Engineer: What surface does this antibody Fv cover on its target, a plasmid protein from Enterobacterales?

Target: MKKVENSLLIMVAILILSGCKEEVKSYAWYSEHQEETYQTYKKCKEKGEGGNNCNNAYRAAVNFSNELLYPKEVSDKFTALLK

Starting design: VH: QVQLQQSDAELVKPGASVKISCKASGYTFTYFLMHWAKQKPEQGLEWIGYISPHSGSTKYNEKFKGKATLTADKSSSTAYMQLNSLTSEDSAVYFCKRSDLPHWGQGTTLTVSS VL: DIQMTQSPASLSVSVGETVTITCRASENINDNLAWYQQKQGKSPQLLVYAADNLADGVPSRFSGSGSGTQYSLKINSLQSEDFGSYYCQHYYVFPLTFGGGTRLEIK

Modelled complex:
Amino acid sequence: MKKVENSLLIMVAILILSGCKEEVKSYAWYSEHQEETYQTYKKCKEKGEGGNNCNNAYRAAVNFSNELLYPKEVSDKFTALLK
Amino acid sequence: QVQLQQSDAELVKPGASVKISCKASGYTFTYFLMHWAKQKPEQGLEWIGYISPHSGSTKYNEKFKGKATLTADKSSSTAYMQLNSLTSEDSAVYFCKRSDLPHWGQGTTLTVSS
Amino acid sequence: DIQMTQSPASLSVSVGETVTITCRASENINDNLAWYQQKQGKSPQLLVYAADNLADGVPSRFSGSGSGTQYSLKINSLQSEDFGSYYCQHYYVFPLTFGGGTRLEIK
């Protein structure tokens, strides 16, 4: 009940933590939630993550960087994020 | 549930001014530009200009400089377009639209008649 | 100013047919092109953005294509609810401009 039990508890804790699922949000959802888009894509970029959630956040971030579509403080913020 | 609710149809005399409102709901008003467009019967759409509700900054199609004045009130989430020195050429349906493309107001019909 | 030349101006077709509407920009607009559908007495509704991305809730029988100065909207297997007017719009530089429109009528 010593090292093996502690290692098993650590492995189970790691599996439980890694088992937490993040809800996938649509591109349309991210288009209505600028701060969440910013934070989600920033995390995706930092960790090198892909997948539908990160791709949807990326597409929205690219759209938000368009100064023809958004106020300058929005487009500048996302242009900097995308660099 | 994004909604742009425009003010009612207007019947006005030549030379007058009119102010059309566009009340936004279901989103953060300052996160988008508000555009305005003109559509005459049996004709295409013309872009008038935009306003940033955040900064008050505007840009106008050169055709509408001096004709249209765009303002916004952050506290009421309402954009306004004033049209001055009205003539029969100003009779049209006017739309507000959120800058990101999918969201349009229902349109406000302006009739300029003597 | 960038001019958007849309063709045809009108089209008379039957339910079930496939139609293609074209939009030509006078300069490269780098895929910054939207397509709208407008029913009589209603506001325009977005169909396609960025040349080939379908807007949420738009049936898959609609598709956009093209690049540079040449863009198309295709409607496969036309349905009765697809009749109305169609407009392209560029959003590459100011002023924003629209195509002249295409009236799609039932034969």

Analyst: A patch of helices and loops, where Leu68, Leu69, Tyr70 and Pro71 offer greasy surface alongside acidic Glu32 and Glu73. All structures and binding outcomes here are computed, not measured. Numbering is sequential along each chain; binder residues are marked heavy or light, and the rest are the target's.

Engineer: The first step combines heavy Phe32Trp, Leu33Phe and Asp100Pro with light Tyr49Phe. What do the old residues touch?

Analyst: All three heavy residues touch Tyr70; heavy Leu33 also meets Pro71, and heavy Asp100 lies near Glu32. Light Tyr49, in the framework, rests on Tyr27 and hydrogen-bonds to Arg59. Computed binding goes up sharply, making this the incumbent, our running best.

Heavy Trp32 adds Gln34, heavy Phe33 and Pro100 add Leu69, and light Phe49 trades Arg59 for Ala28 and Ser31. Larger rings and relief of charge repulsion probably contribute, though no swap is isolated.

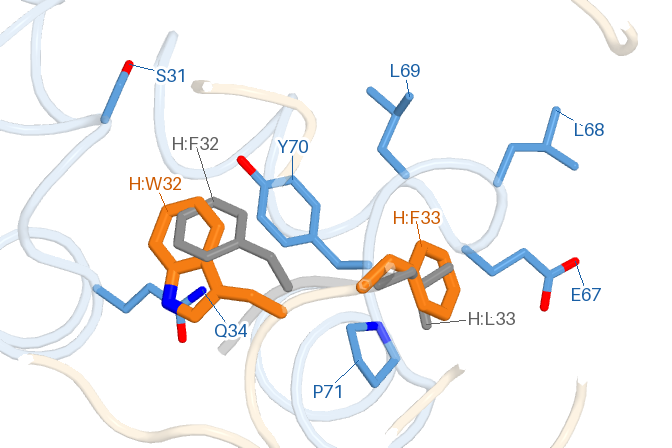
Heavy Leu33Phe and Phe32Trp near Gln34, Leu69, Tyr70 and Pro71, with old side chains gray, new ones orange and target residues blue. Each close-up shows one of several predicted models, with close polar atoms joined by dashes; the text counts only contacts that most of the models share.

Engineer: What about heavy Tyr31Asn, in CDR-H1?

Analyst: The tyrosine touches Gln34, Glu73 and Val74, and its backbone hydrogen-bonds to Gln34. The swap outperforms the incumbent in silico and is kept. Asparagine gives up Glu73, retains Val74 and the backbone bond, and bonds to Gln34 through its side chain. A slimmer residue may suit this partly polar spot.

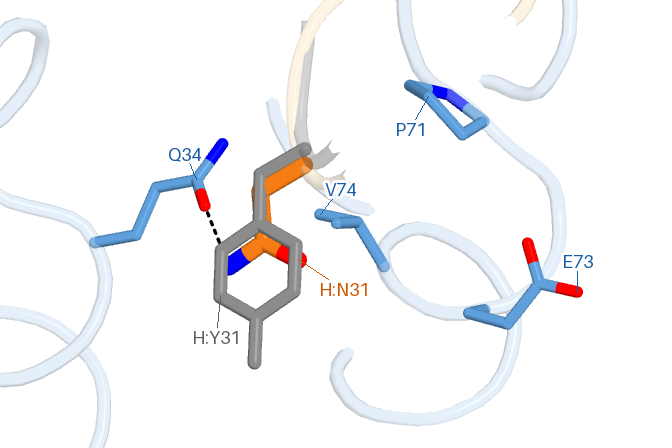
Heavy Tyr31Asn beside Gln34, Glu73 and Val74.

Engineer: And heavy Trp32Leu with light Leu54Ser?

Analyst: The tryptophan lies against Glu32, Gln34 and Tyr70, while light Leu54 grazes Ala28. The pair is expected to hurt badly and is dropped. No reliable pose emerges, so blaming the lost ring is only an inference.

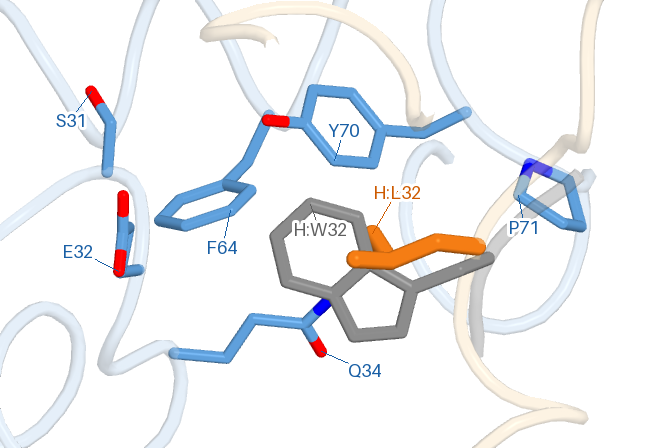
Heavy Trp32Leu among Glu32, Gln34 and Tyr70.

Engineer: How do heavy Trp32Tyr and His54Ser fare with light Phe49Tyr and Phe94Tyr?

Analyst: Heavy Trp32 has those same partners, and heavy His54 touches and hydrogen-bonds to Glu73. Light Phe49 covers Tyr27, Ala28 and Ser31; light Phe94 covers Leu68. Computed binding falls steeply, so the incumbent stays.

Heavy Tyr32 retains only Tyr70 for packing, and light Tyr49 only Tyr27. Heavy Ser54 still bonds to Glu73, while heavy Tyr32 and light Tyr94 bond to the backbones of Ser31 and Leu68, respectively. The new bonds apparently cannot repay the lost packing.

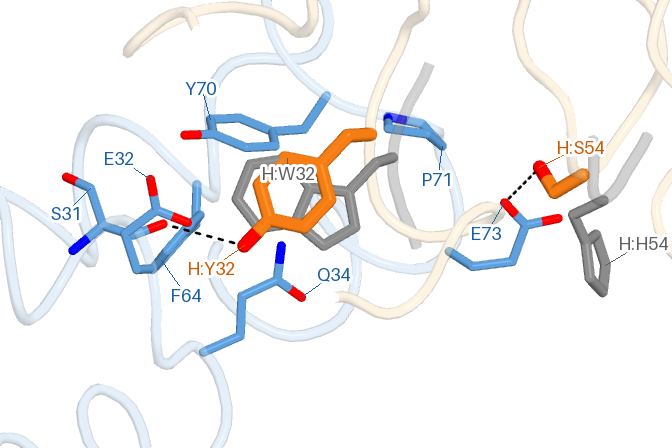
Heavy Trp32Tyr and His54Ser with Ser31, Tyr70 and Glu73.

Engineer: What does light Tyr91Arg do?

Analyst: This CDR-L3 tyrosine only brushes Leu68 and Leu69. The variant underperforms severely in silico and is discarded. Arginine finds no lasting partner. Such faint contacts explain little, though a charge beside two leucines may be costly.

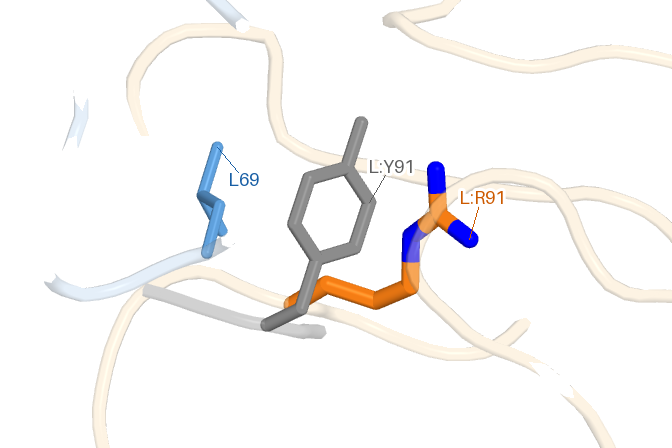
Light Tyr91Arg near Leu69.

Engineer: And heavy Asn31Val?

Analyst: Asparagine bonds to Gln34 through backbone and side chain, and touches Val74. Computed binding goes far down, so asparagine stays. Valine keeps the backbone bond and touches both residues, but the side-chain bond goes, as does heavy His54's bond to Glu73. Branching close to the backbone may disturb the local fit.

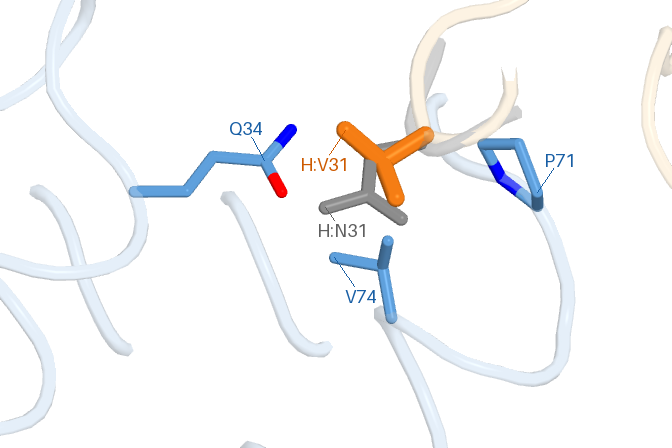
Heavy Asn31Val beside Gln34, Pro71 and Val74.

Engineer: Suppose heavy Trp32Thr comes with heavy Arg98Lys?

Analyst: Both old residues meet Glu32, the CDR-H3 arginine through a salt bridge, and the tryptophan also covers Gln34 and Tyr70. This step is expected to hurt greatly and is rejected. The binder cannot be placed with confidence. Lysine preserves the charge, so the lost ring or altered bridge geometry could be responsible.

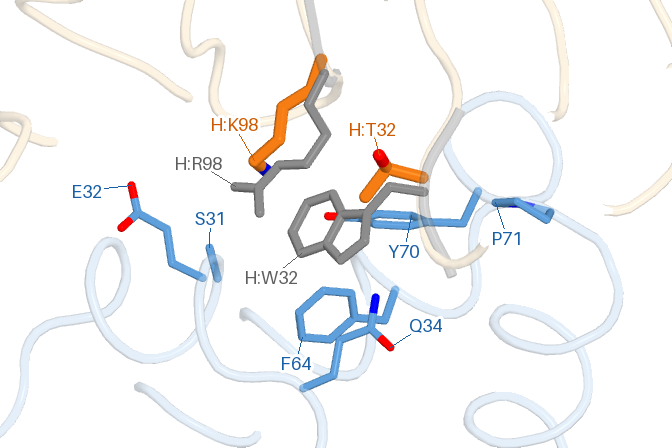
Heavy Trp32Thr and Arg98Lys around Glu32, Gln34 and Tyr70.

Engineer: What of heavy His54Ser with heavy Pro102Ala?

Analyst: The CDR-H2 histidine leans on and bonds to Glu73; the CDR-H3 proline has no stable contact. The pair outperforms in silico and becomes the incumbent.

Serine keeps the bond, and alanine skims Glu32. Elsewhere, heavy Trp32 reaches Phe64 and heavy Ser99 bonds to Leu69's backbone, while heavy Pro100 leaves Leu69 and heavy Leu101 leaves Ser31. The loops may settle more comfortably, but neither swap earns sole credit.

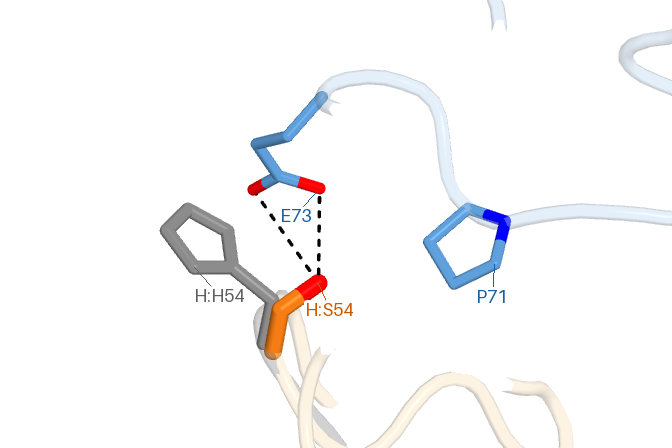
Heavy His54Ser near Pro71 and Glu73.

Engineer: How about heavy Trp32Tyr alone?

Analyst: Tryptophan now spans Glu32, Gln34, Phe64 and Tyr70. Computed binding goes down, and the incumbent holds. Tyrosine keeps Gln34 and Tyr70 but misses the others, suggesting that this site rewards the broader double ring.

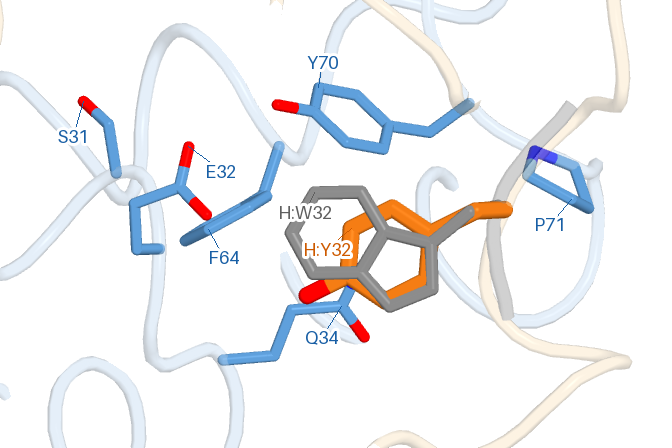
Heavy Trp32Tyr among Glu32, Gln34, Phe64 and Tyr70.

Engineer: Take heavy Ser99Ala with light Phe49Tyr, Asn53Arg and Tyr92Phe. What happens?

Analyst: Heavy Ser99 bonds to Leu69's backbone. Light Phe49 covers Tyr27 and Ala28, light Asn53 touches Tyr27 and bonds to Arg59, and light Tyr92 grazes Leu68. The set underperforms by a wide margin in silico and is dropped.

Alanine loses the bond, and light Arg53 puts positive charge near Arg59; either could be costly. Light Tyr49 adds a bond to Ala28's backbone, and light Phe92 still grazes Leu68.

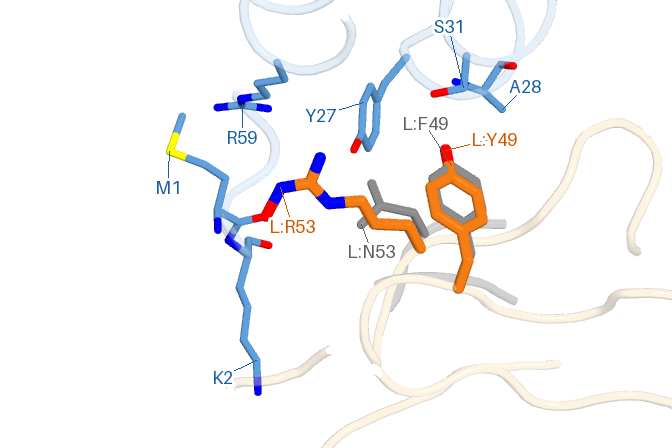
Light Phe49Tyr and Asn53Arg with Tyr27, Ala28 and Arg59.

Engineer: And heavy Pro100Trp with light Asp56Asn?

Analyst: The proline rests on Tyr70; the CDR-L2 aspartate bonds to Ser26 and touches Ala28. Together the swaps are expected to hurt, and neither is kept. Tryptophan covers Leu69 and Tyr70 and bonds to the latter, while asparagine trades Ser26 for Trp29's backbone. Heavy Ser99 loses its bond, so the added bulk may shift CDR-H3.

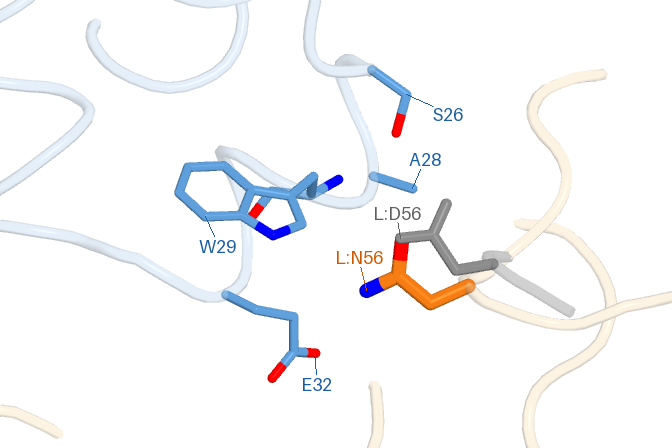
Light Asp56Asn near Ser26, Ala28 and Trp29.

Engineer: What does heavy Asn31Met give?

Analyst: Asparagine still bonds to Gln34 and touches Val74. Computed binding is essentially unchanged, so the incumbent remains. Methionine keeps the backbone bond and lies against Glu73 and Val74. Its flexible chain may make up in packing for the missing side-chain bond.

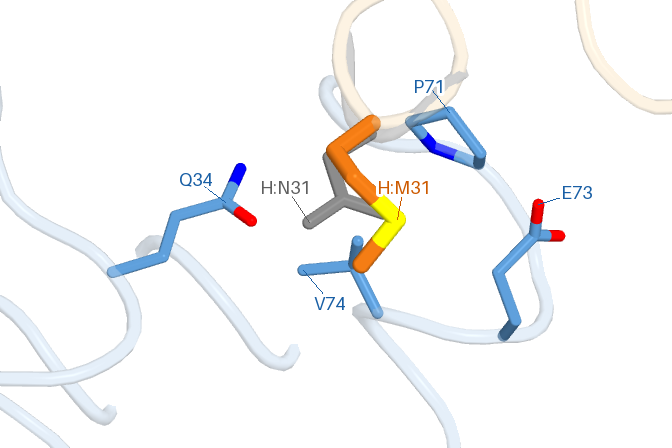
Heavy Asn31Met beside Gln34, Glu73 and Val74.

Engineer: And heavy Trp32Gly with heavy Ser52Asp?

Analyst: The tryptophan contacts Glu32, Gln34, Phe64 and Tyr70; the serine just reaches Pro71. Computed binding plunges, and the pair is discarded. There is no dependable pose to inspect, but removing the ring and bringing an acid toward an acidic patch are both plausible causes.

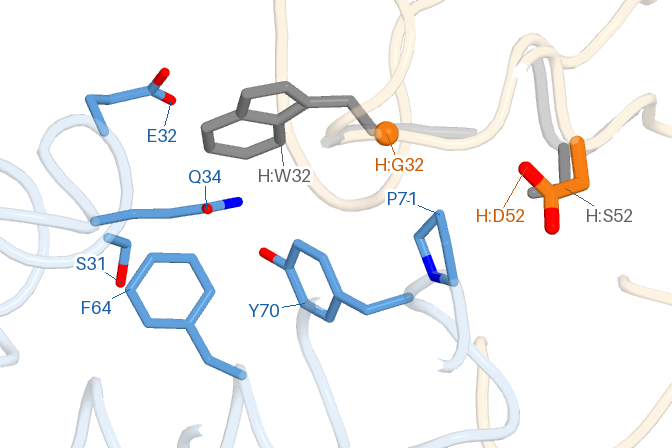
Heavy Trp32Gly and Ser52Asp around Phe64, Tyr70 and Pro71.

Engineer: How about heavy Ser54Asp and Ser99Glu with light Asp31Glu and Tyr91Phe?

Analyst: The serines bond to Glu73 and Leu69's backbone, respectively. Light Tyr91 rests on Leu69, and light Asp31 has no regular partner. This step underperforms in silico and is set aside.

Both bonds vanish, and heavy Asp54 sits near Glu73, probably repelling it. Light Phe91 only skims Leu68 and Leu69, and light Glu31 remains unengaged.

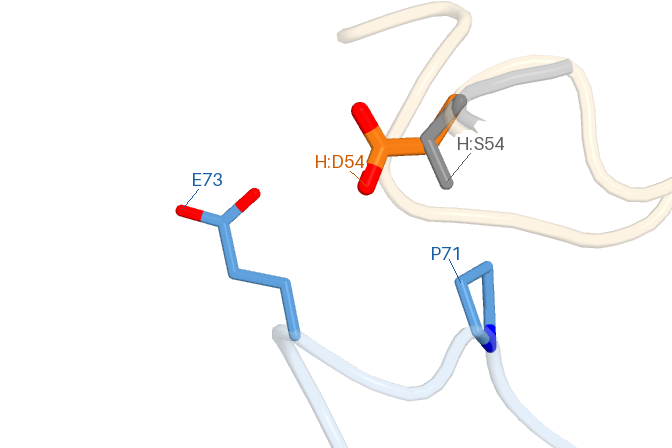
Heavy Ser54Asp near Pro71 and Glu73.

Engineer: What about heavy Asn31Tyr with heavy Ser54Lys?

Analyst: Asparagine holds Gln34 and Val74, and serine bonds to Glu73. The pair is expected to hurt, so the incumbent stands. Tyrosine keeps Val74 and the backbone bond to Gln34; lysine touches Glu73 without forming a salt bridge. Bulk and lost side-chain bonds may both matter.

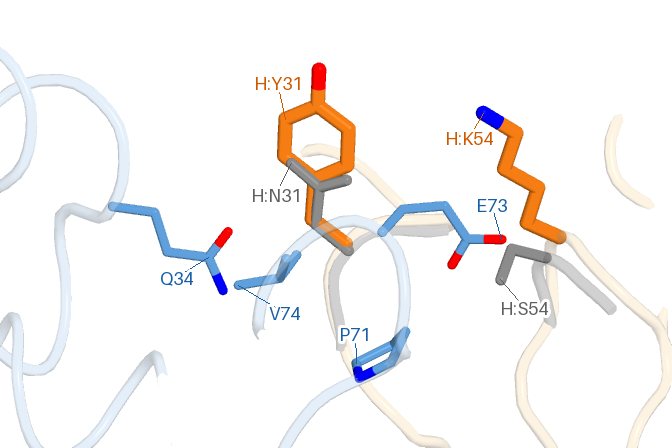
Heavy Asn31Tyr and Ser54Lys with Gln34, Glu73 and Val74.

Engineer: Which design comes out best?

Analyst: The one carrying heavy Tyr31Asn, Phe32Trp, Leu33Phe, His54Ser, Asp100Pro and Pro102Ala, plus light Tyr49Phe. It far outperforms the start in silico, with a confidently predicted interface.

Final design: VH: QVQLQQSDAELVKPGASVKISCKASGYTFTNWFMHWAKQKPEQGLEWIGYISPSSGSTKYNEKFKGKATLTADKSSSTAYMQLNSLTSEDSAVYFCKRSPLAHWGQGTTLTVSS VL: DIQMTQSPASLSVSVGETVTITCRASENINDNLAWYQQKQGKSPQLLVFAADNLADGVPSRFSGSGSGTQYSLKINSLQSEDFGSYYCQHYYVFPLTFGGGTRLEIK

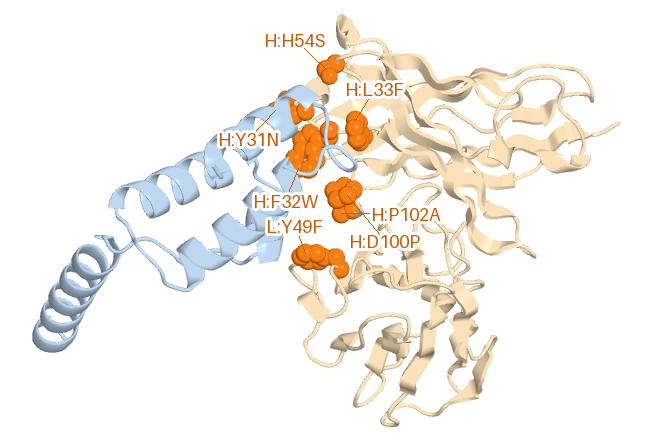
The final complex, with the target pale blue, the binder pale orange and side chains that differ from the start as orange spheres.

Engineer: So what does this target want?

Analyst: The predictions favor aromatic cover for its greasy patch, most clearly heavy Trp32 against Phe64 and Tyr70. Heavy Phe33 and Pro100 and light Tyr91 and Phe94 complete that cover, while light Phe49 sits on Tyr27. Heavy position 31 suits asparagine or methionine, rather than tyrosine or valine.

They also favor matched polar partners: heavy Arg98 and His103 for Glu32, heavy Ser54 for Glu73, heavy Ser99 for Leu69's backbone, light Asn53 for Arg59 and light Asp56 for Ser26, though none is tested alone. They argue against shrinking heavy Trp32 or putting arginine beside Leu69 and, less directly, against acids near Glu32 or Glu73 and positive charge near Arg59.